Minibinder design against a Knr4/Smi1-like domain-containing protein

The target is a Knr4/Smi1-like domain-containing protein from Actinomycetes.

Target sequence: MAMAEDPIQRSFPELDLDTFWDDNDYALRAYVDRPPSDELIASVEVELGYRLPALYVALMQVHNGGMPRNTCCPAPNRTTWAEDHVAVSGIMGIGREKRYSLAGSAGSHFWIAEWGYPAIGVYFADCPSAGHDMVAFDYRDCGPGGEPRVVHVDQEVDYRITVLAPDFMSFVQALRPEADFDVED

Starting binder sequence: MEEKLKKIEKIFEFFSAEFEKAVFIFFSRLSSRNSGIALRKFNEYLEFLLRQLRRRLERVFRE

Folding the sequences together gives this model.
């Protein structure tokens, strides 16, 4: 008998939670944390100054951060790093304890304060580039309480911003296997 | 002086973590159908890592 669907499954029926995350030992150590309490979510939002997208929060409540199995998002324009896609290492969860969490030691404020990334929203996914590019929720057009688009920010081209998706759900649905983009670059 | 040392420590802590991630990704590719690109992508990641590390250290010593 199937268990009752969780909130993300109801809002995101096309997302296969059984295959979305790669729960390897590194991901569990560096990204994945316990489900965040409502209090933790609110305190992270206050610290960052933005309301986090509802579907991102719903996903983190069932699996708080991690490395997706499908790591590559199609991109509309060539970047310094790839002709047609952006590669993601992990999605940062809601918390302060994991290095790669929104308020962790390599969280959103670290990228803004230490790596010089523009303060446009919340840097929620990192790339395998040692900080040369990042993926963020961009609140510039919607305000800190609105629904942000998902963008790529390229440090090597003066923090050039490229829209990847109109929202978090679209971004997650766009992730594809690295092998789909495995051409010489 | 003490501020510089703290900055340097944070820089090395970050890059140690990035190197660990690069090694993990390398072995992950070796054990999956992406194994044909493992060494090339690892070398690319190392180049990014070293370039950023040098850039950050140089900034600390220039300031």
């Amino acid at each position: 008998m199937a268990m009752a669907e969780d909130p993300i499954q109801r809002s995101f029926p096309e997302l296969d939670l059984d295959t979305f995350w790669d729960d390897n030992d590194y991901a569990l150590r560096a990204y994945v944390d316990r489900p965040p309490s409502d209090e933790l979510i609110a305190s992270v939002e206050v610290e960052l100054g933005y309301r986090l997208p509802a579907l991102y929060v719903a996903l983190m409540q069932v699996h708080n951060g991690g490395m997706p199995r499908n790591t590559c998002c199609p991109a509309p324009n060539r970047t310094t790093w790839a002709e047609d896609h952006v590669a993601v290492s992990g999605i940062m969860g809601i918390g302060r304890e994991k290095r790669y969490s929104l308020a962790g030691s390599a969280g959103s404020h670290f990228w803004i304060a230490e790596w010089g990334y523009p303060a446009i929203g919340v840097y929620f996914a990192d790339c395998p580039s040692a900080g040369h590019d990042m993926v963020a929720f961009d609140y510039r057009d919607c305000g800190p309480g609105g629904e942000p688009r998902v963008v790529h920010v390229d440090q090597e081209v003066d923090y050039r911003i490229t829209v990847l998706a109109p929202d978090f759900m679209s971004f997650v649905q766009a992730l594809r296997p690295e092998a789909d983009f495995d051409v010489e670059d | 002086m003490e501020e510089k040392l703290k900055k340097i420590e944070k820089i090395f802590e970050f890059f140690s973590a990035e190197f660990e991630k690069a090694v993990f990704i390398f072995f992950s590719r070796l054990s999956s159908r992406n194994s044909g690109i493992a060494l090339r992508k690892f070398n690319e990641y190392l180049e990014f890592l070293l370039r950023q590390l040098r850039r950050r250290l140089e900034r600390v010593f220039r300031e």

All structures and binding outcomes here are computed predictions, not measurements.

1. The model suggests that I25K, in the binder's first helix, leaves affinity for the target higher than in the starting design. Isoleucine only grazes the target's S89 and P128, and lysine just brushes M67 and T71. Elsewhere, binder F14 picks up target A106 and binder Y45 picks up S129. These modest changes do not clearly explain the gain, though a partly exposed position may suit a polar side chain. I25K is carried forward.

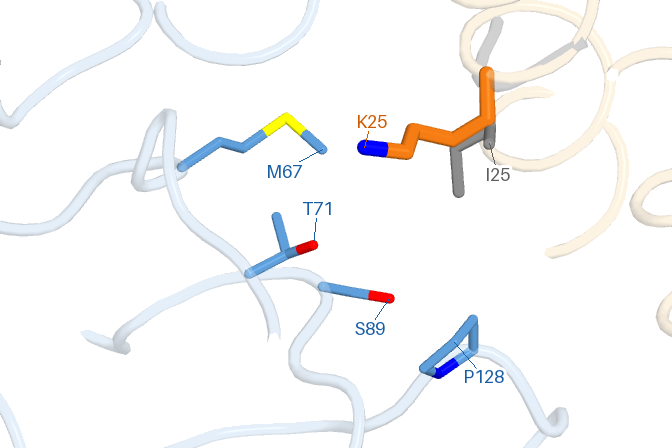
I25K near target M67, T71, S89 and P128, with the old side chain gray, the new one orange and target residues blue. Throughout, dashed lines are the polar contacts of just the one model drawn; only those that persist from model to model count as bonds in the text.

2. Between the best design so far and its F14W variant, the better predicted binder is the former. In the first helix, phenylalanine lies against the target's A106, F110, W111 and W115. Tryptophan keeps F110 and W115 but trades A106 and W111 for A130. Binder F15 also loses W115, and binder R33 loses E178 and A179. The larger ring probably fits this aromatic patch less well.

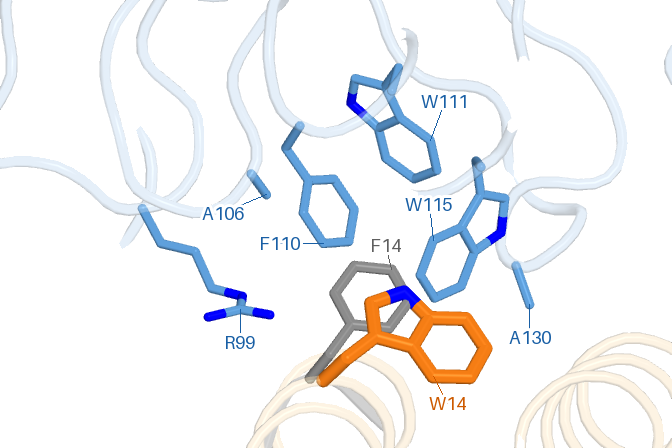
F14W with target R99, A106, F110, W111, W115 and A130.

3. For L49V and Q52L together, both in the second helix, the model expects binding to fall. L49 rests on target A130, which the shorter valine hardly reaches. Leucine at 52 keeps glutamine's packing against target W115 and H132 and adds A130, but cannot make its hydrogen bond to Q155. Either loss could account for the decline, and the pair is dropped.

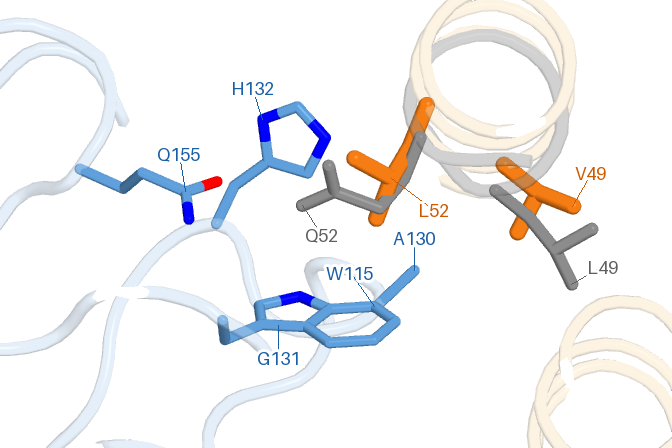
L49V and Q52L with target W115, A130, G131, H132 and Q155.

4. With R51K in the second helix, the target is predicted to be engaged about as well as by the best design so far. Both side chains lie against target H132, and lysine adds a salt bridge to E156. An exposed ion pair competes with water, which may be why it brings no clear benefit. R51 stays.

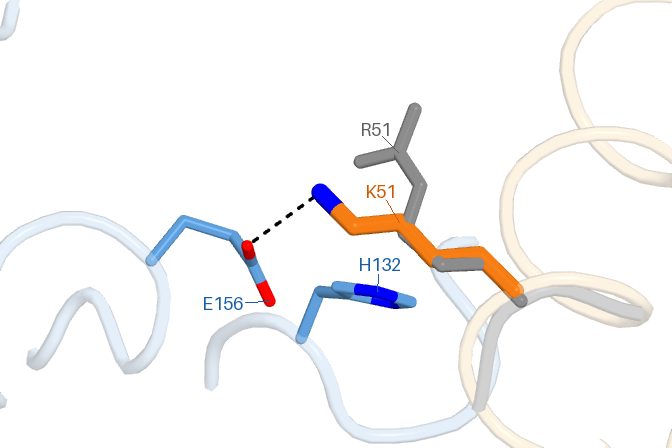
R51K with target H132 and E156.

5. The model suggests that E18R, in the first helix, leaves affinity far lower than before. Glutamate hydrogen-bonds to target Y100 and packs against A130, while sitting close to the like-charged D126. Arginine might seem a natural partner for that aspartate, but the variant cannot be placed on the target with confidence, so its contacts are unknown. The size of glutamate and its bond to Y100 may matter more than the nearby repulsion.

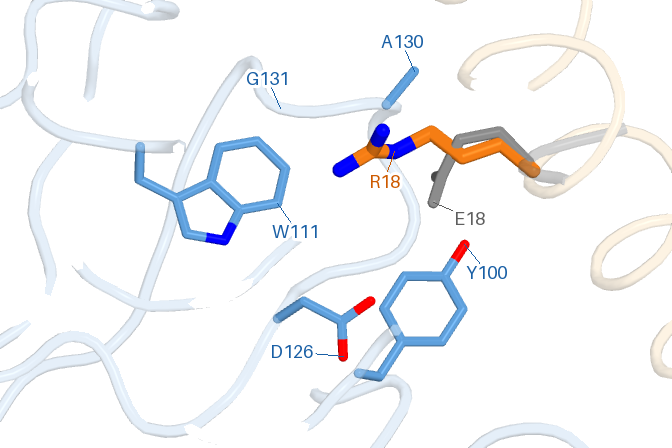
E18R, with the variant superimposed on the earlier design's pose, beside target Y100, W111, D126, A130 and G131.

6. Of the best design so far and the E13V variant, neither is predicted to be the better binder. Glutamate and valine alike only skim target R99 from the first helix, so the charge seems to contribute little. Binder F14 loses target A106 and binder F48 loses a backbone hydrogen bond to H132, without evident cost. E13 is retained.

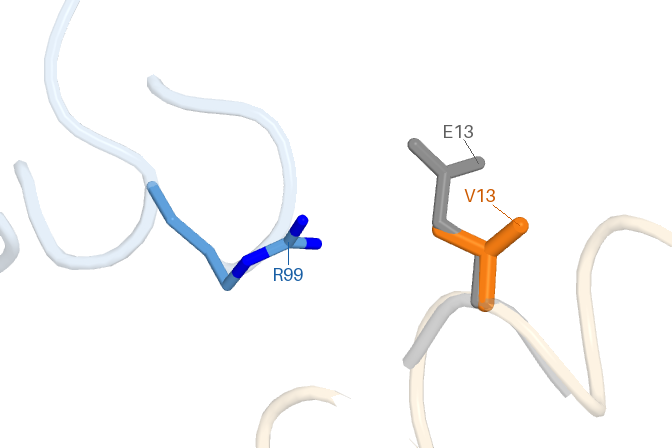
E13V beside target R99.

7. For R62N, the model expects binding to hold. The position lies at the far end of the second helix, where neither side chain makes lasting contact with the target. A salt bridge appears between binder R40 and target D185, but brings no clear advantage, and the mutation is not kept.

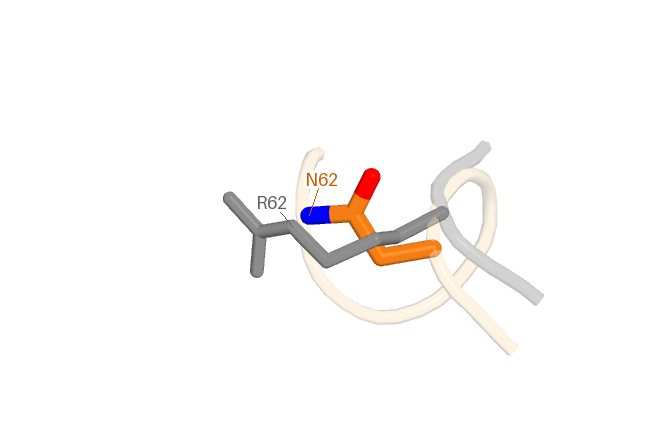
R62N, with no target residue close enough to draw.

8. With F24L and R29F in the first helix, the modelled variant engages the target about as well as the best design so far. Leucine covers the same target residues as phenylalanine: N24, Y26 and M67. At binder position 29, the ring gives up the salt bridge to target E178 but stays against that residue and reaches W81. Binder K25 and K41 also gain W81, and K21 gains packing on Y31, while R33 loses A179. New packing may offset the lost ion pair. Neither mutation is adopted.

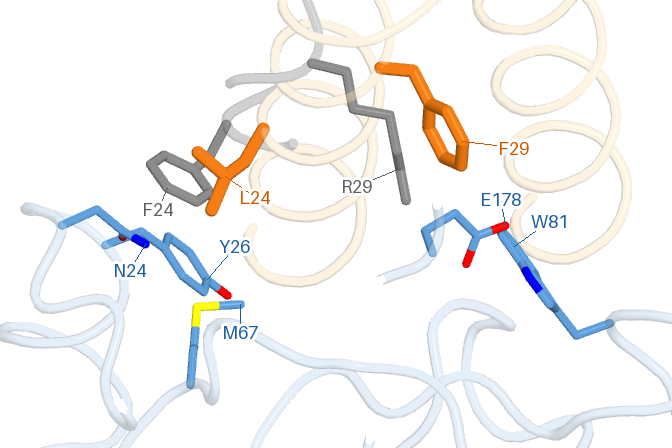
F24L and R29F with target N24, Y26, M67, W81 and E178.

9. The model suggests that F24D and Q52F, one in each helix, leave affinity far lower than before. Aspartate retains only target Y26, losing N24 and M67 and putting a charge where a hydrophobic ring lay. Phenylalanine at 52 keeps target W115 but loses H132 and the hydrogen bond to Q155. Binder F14, F15 and F48 also shed contacts, and new ones to target A130 and E156 apparently cannot compensate. The blame cannot be apportioned, although this variant and variant 3 both remove the glutamine and both fare worse.

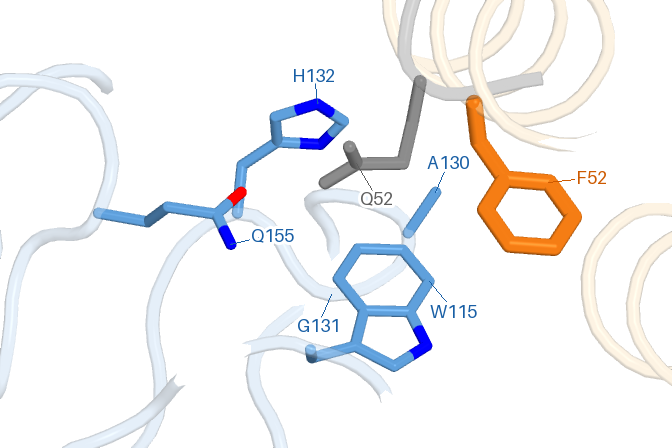
Q52F with target W115, A130, G131, H132 and Q155.

10. Set against the K41D variant, the best design so far is the better predicted binder. Lysine, in the second helix, only lightly touches target E178, but aspartate brings a negative charge close to that carboxylate. Binder R33 loses target A179 and binder F48 loses S129. Repulsion is the likely cause, which suggests that charge can matter even where direct contact is slight.

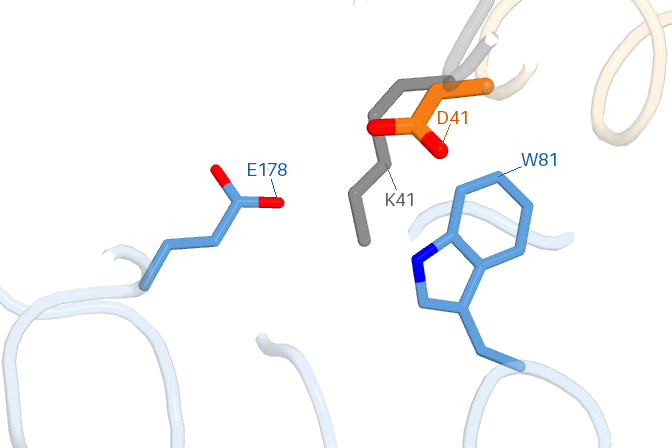
K41D with target W81 and E178.

11. For K21R, in the first helix, the model expects binding to fall. Lysine packs against target Y26 and Y100, hydrogen-bonds to Y31 and forms a salt bridge with D126. Arginine preserves most of this but exchanges Y100 for S89. Elsewhere, binder F14 loses target A106 and binder Q52 gains A130. Positive charge alone seems insufficient, and the broad guanidinium group may fit less well among the tyrosines.

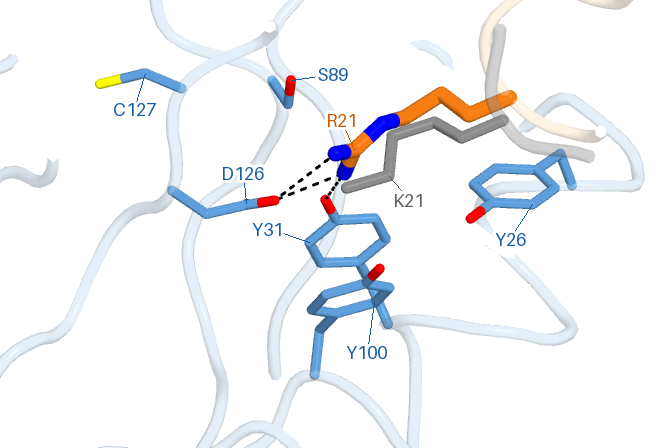
K21R with target Y26, Y31, S89, Y100, D126 and C127.

12. With K21Q in place, the target is predicted to be engaged worse than by the best design so far. Glutamine still lies on target Y26 and hydrogen-bonds to it and to S89, but gives up Y31, Y100 and the salt bridge to D126. Both replacements lose Y100, so the site appears to want lysine's slender shape, probably along with its charge. K21 stays.

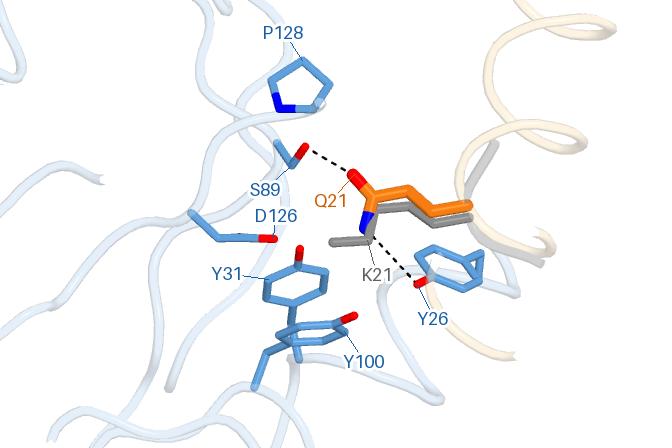
K21Q with target Y26, Y31, S89, Y100, D126 and P128.

13. The model suggests that R51M leaves affinity about where it was. Methionine lies against target H132 just as arginine does. Since lysine also performs similarly, a long side chain seems to suffice here, charged or not. R51 again remains.

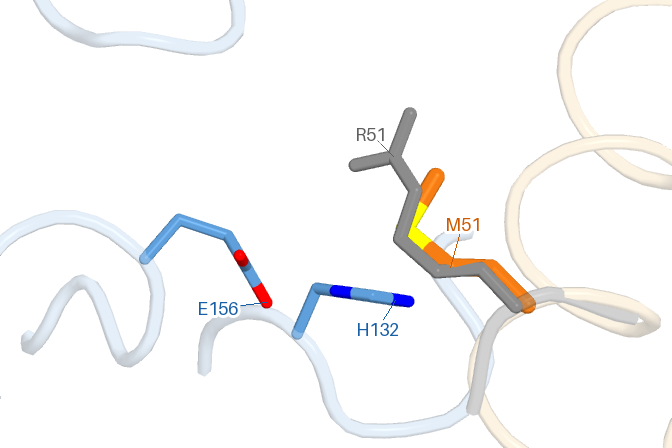
R51M with target H132 and E156.

14. Of the best design so far and the E44K variant, the better predicted binder is the variant. Glutamate at this second-helix position has no stable contact with the target. Lysine lays its chain against target W81 and hydrogen-bonds to that loop residue's backbone. Its amine can donate to a carbonyl, as a carboxylate cannot, and this new attachment plausibly explains the gain. E44K is carried forward alongside I25K.

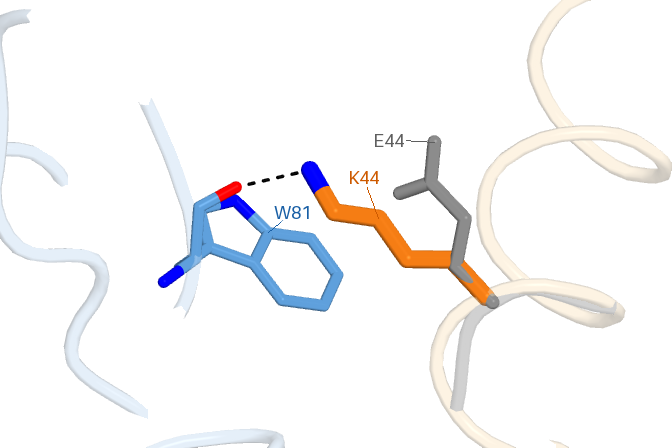
E44K beside target W81.

15. For I11V, the model expects binding to hold. Neither side chain at this first-helix position makes persistent contact with the target, so removing a methyl group changes little. I11 is retained.

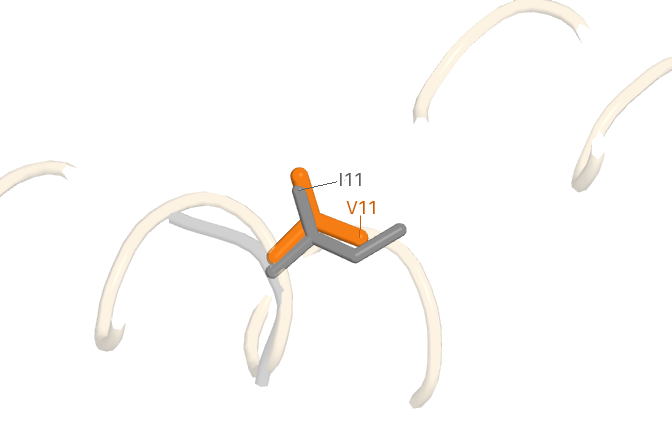
I11V, with no target residue near enough to show.

16. With A17H in the first helix and Y45E in the second, the target is predicted to be engaged better than by the best design so far. Histidine packs against target R99, as alanine does, and glutamate takes over tyrosine's contact with P128. Binder K25 gains a hydrogen bond to target S89, while binder F14 loses A106 and F24 loses M67. Histidine may offer R99 more surface, but the contacts give no clear explanation and neither mutation can be credited alone. Both are carried forward.

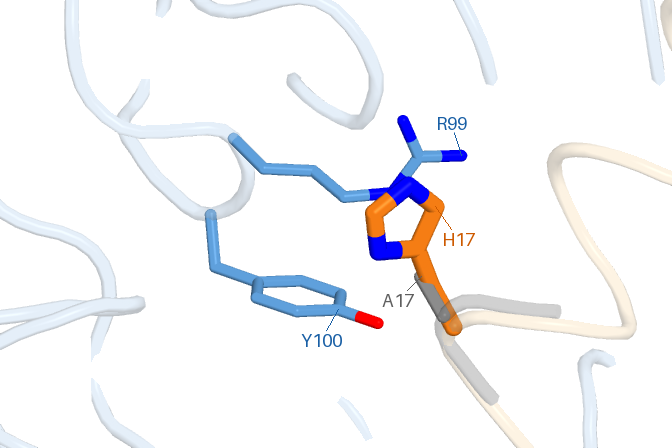
A17H with target R99 and Y100.

17. The model suggests that I11V, now on the design carrying A17H and Y45E, leaves affinity essentially unchanged. Once more, neither isoleucine nor valine holds a contact with the target, and I11 stays.

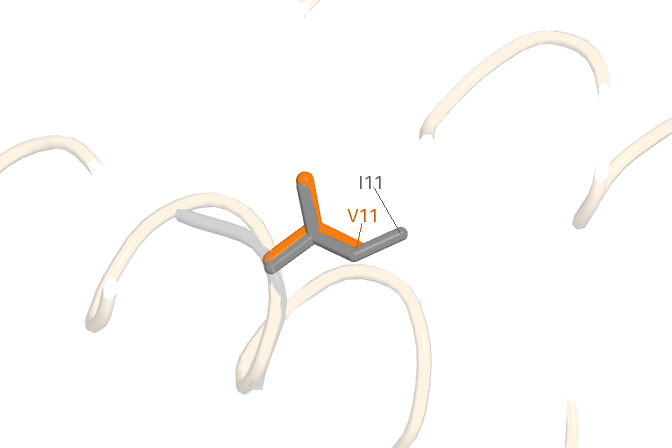
I11V, with no target residue within drawing range.

The best design overall is variant 16, which carries A17H, I25K, E44K and Y45E. It has a confidently modelled interface and is predicted to bind far better than the starting design.

Final binder sequence: MEEKLKKIEKIFEFFSHEFEKAVFKFFSRLSSRNSGIALRKFNKELEFLLRQLRRRLERVFRE

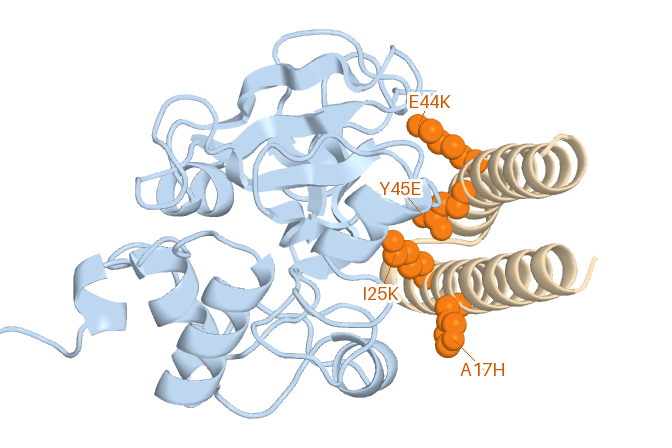
The final complex, with the target pale blue, the binder pale orange and side chains that differ from the start as orange spheres.

On the first helix, the predictions favor phenylalanine at binder position 14 against target F110, W111 and W115, glutamate at 18 bonding to Y100, and lysine at 21 among Y26, Y31, Y100 and D126. They disfavor tryptophan at 14, arginine or glutamine at 21, and especially arginine at 18. Lysine is preferred to isoleucine at 25, where it ultimately bonds to target S89. A hydrophobic side chain at 24, over target Y26, looks safer than aspartate, though that position changes only in pairs.

On the second helix, the predictions favor lysine at 44 against target W81, and lysine over aspartate at 41, which joins binder R29 and R33 facing the acidic patch of target E178 and D182. Paired changes argue for keeping leucine at 49 on target A130 and glutamine at 52, which packs against W115 and H132 while bonding to G131 and Q155. H17 and E45 are favored as a pair. Binder F15, E20, F48, R55 and R56 also carry the modelled interface but are never varied, while positions 11, 13, 51 and 62 tolerate the replacements tried. Overall, the predictions favor closely fitted side chains among the target's aromatic residues, preserved hydrogen bonds, and no added negative charge near E178.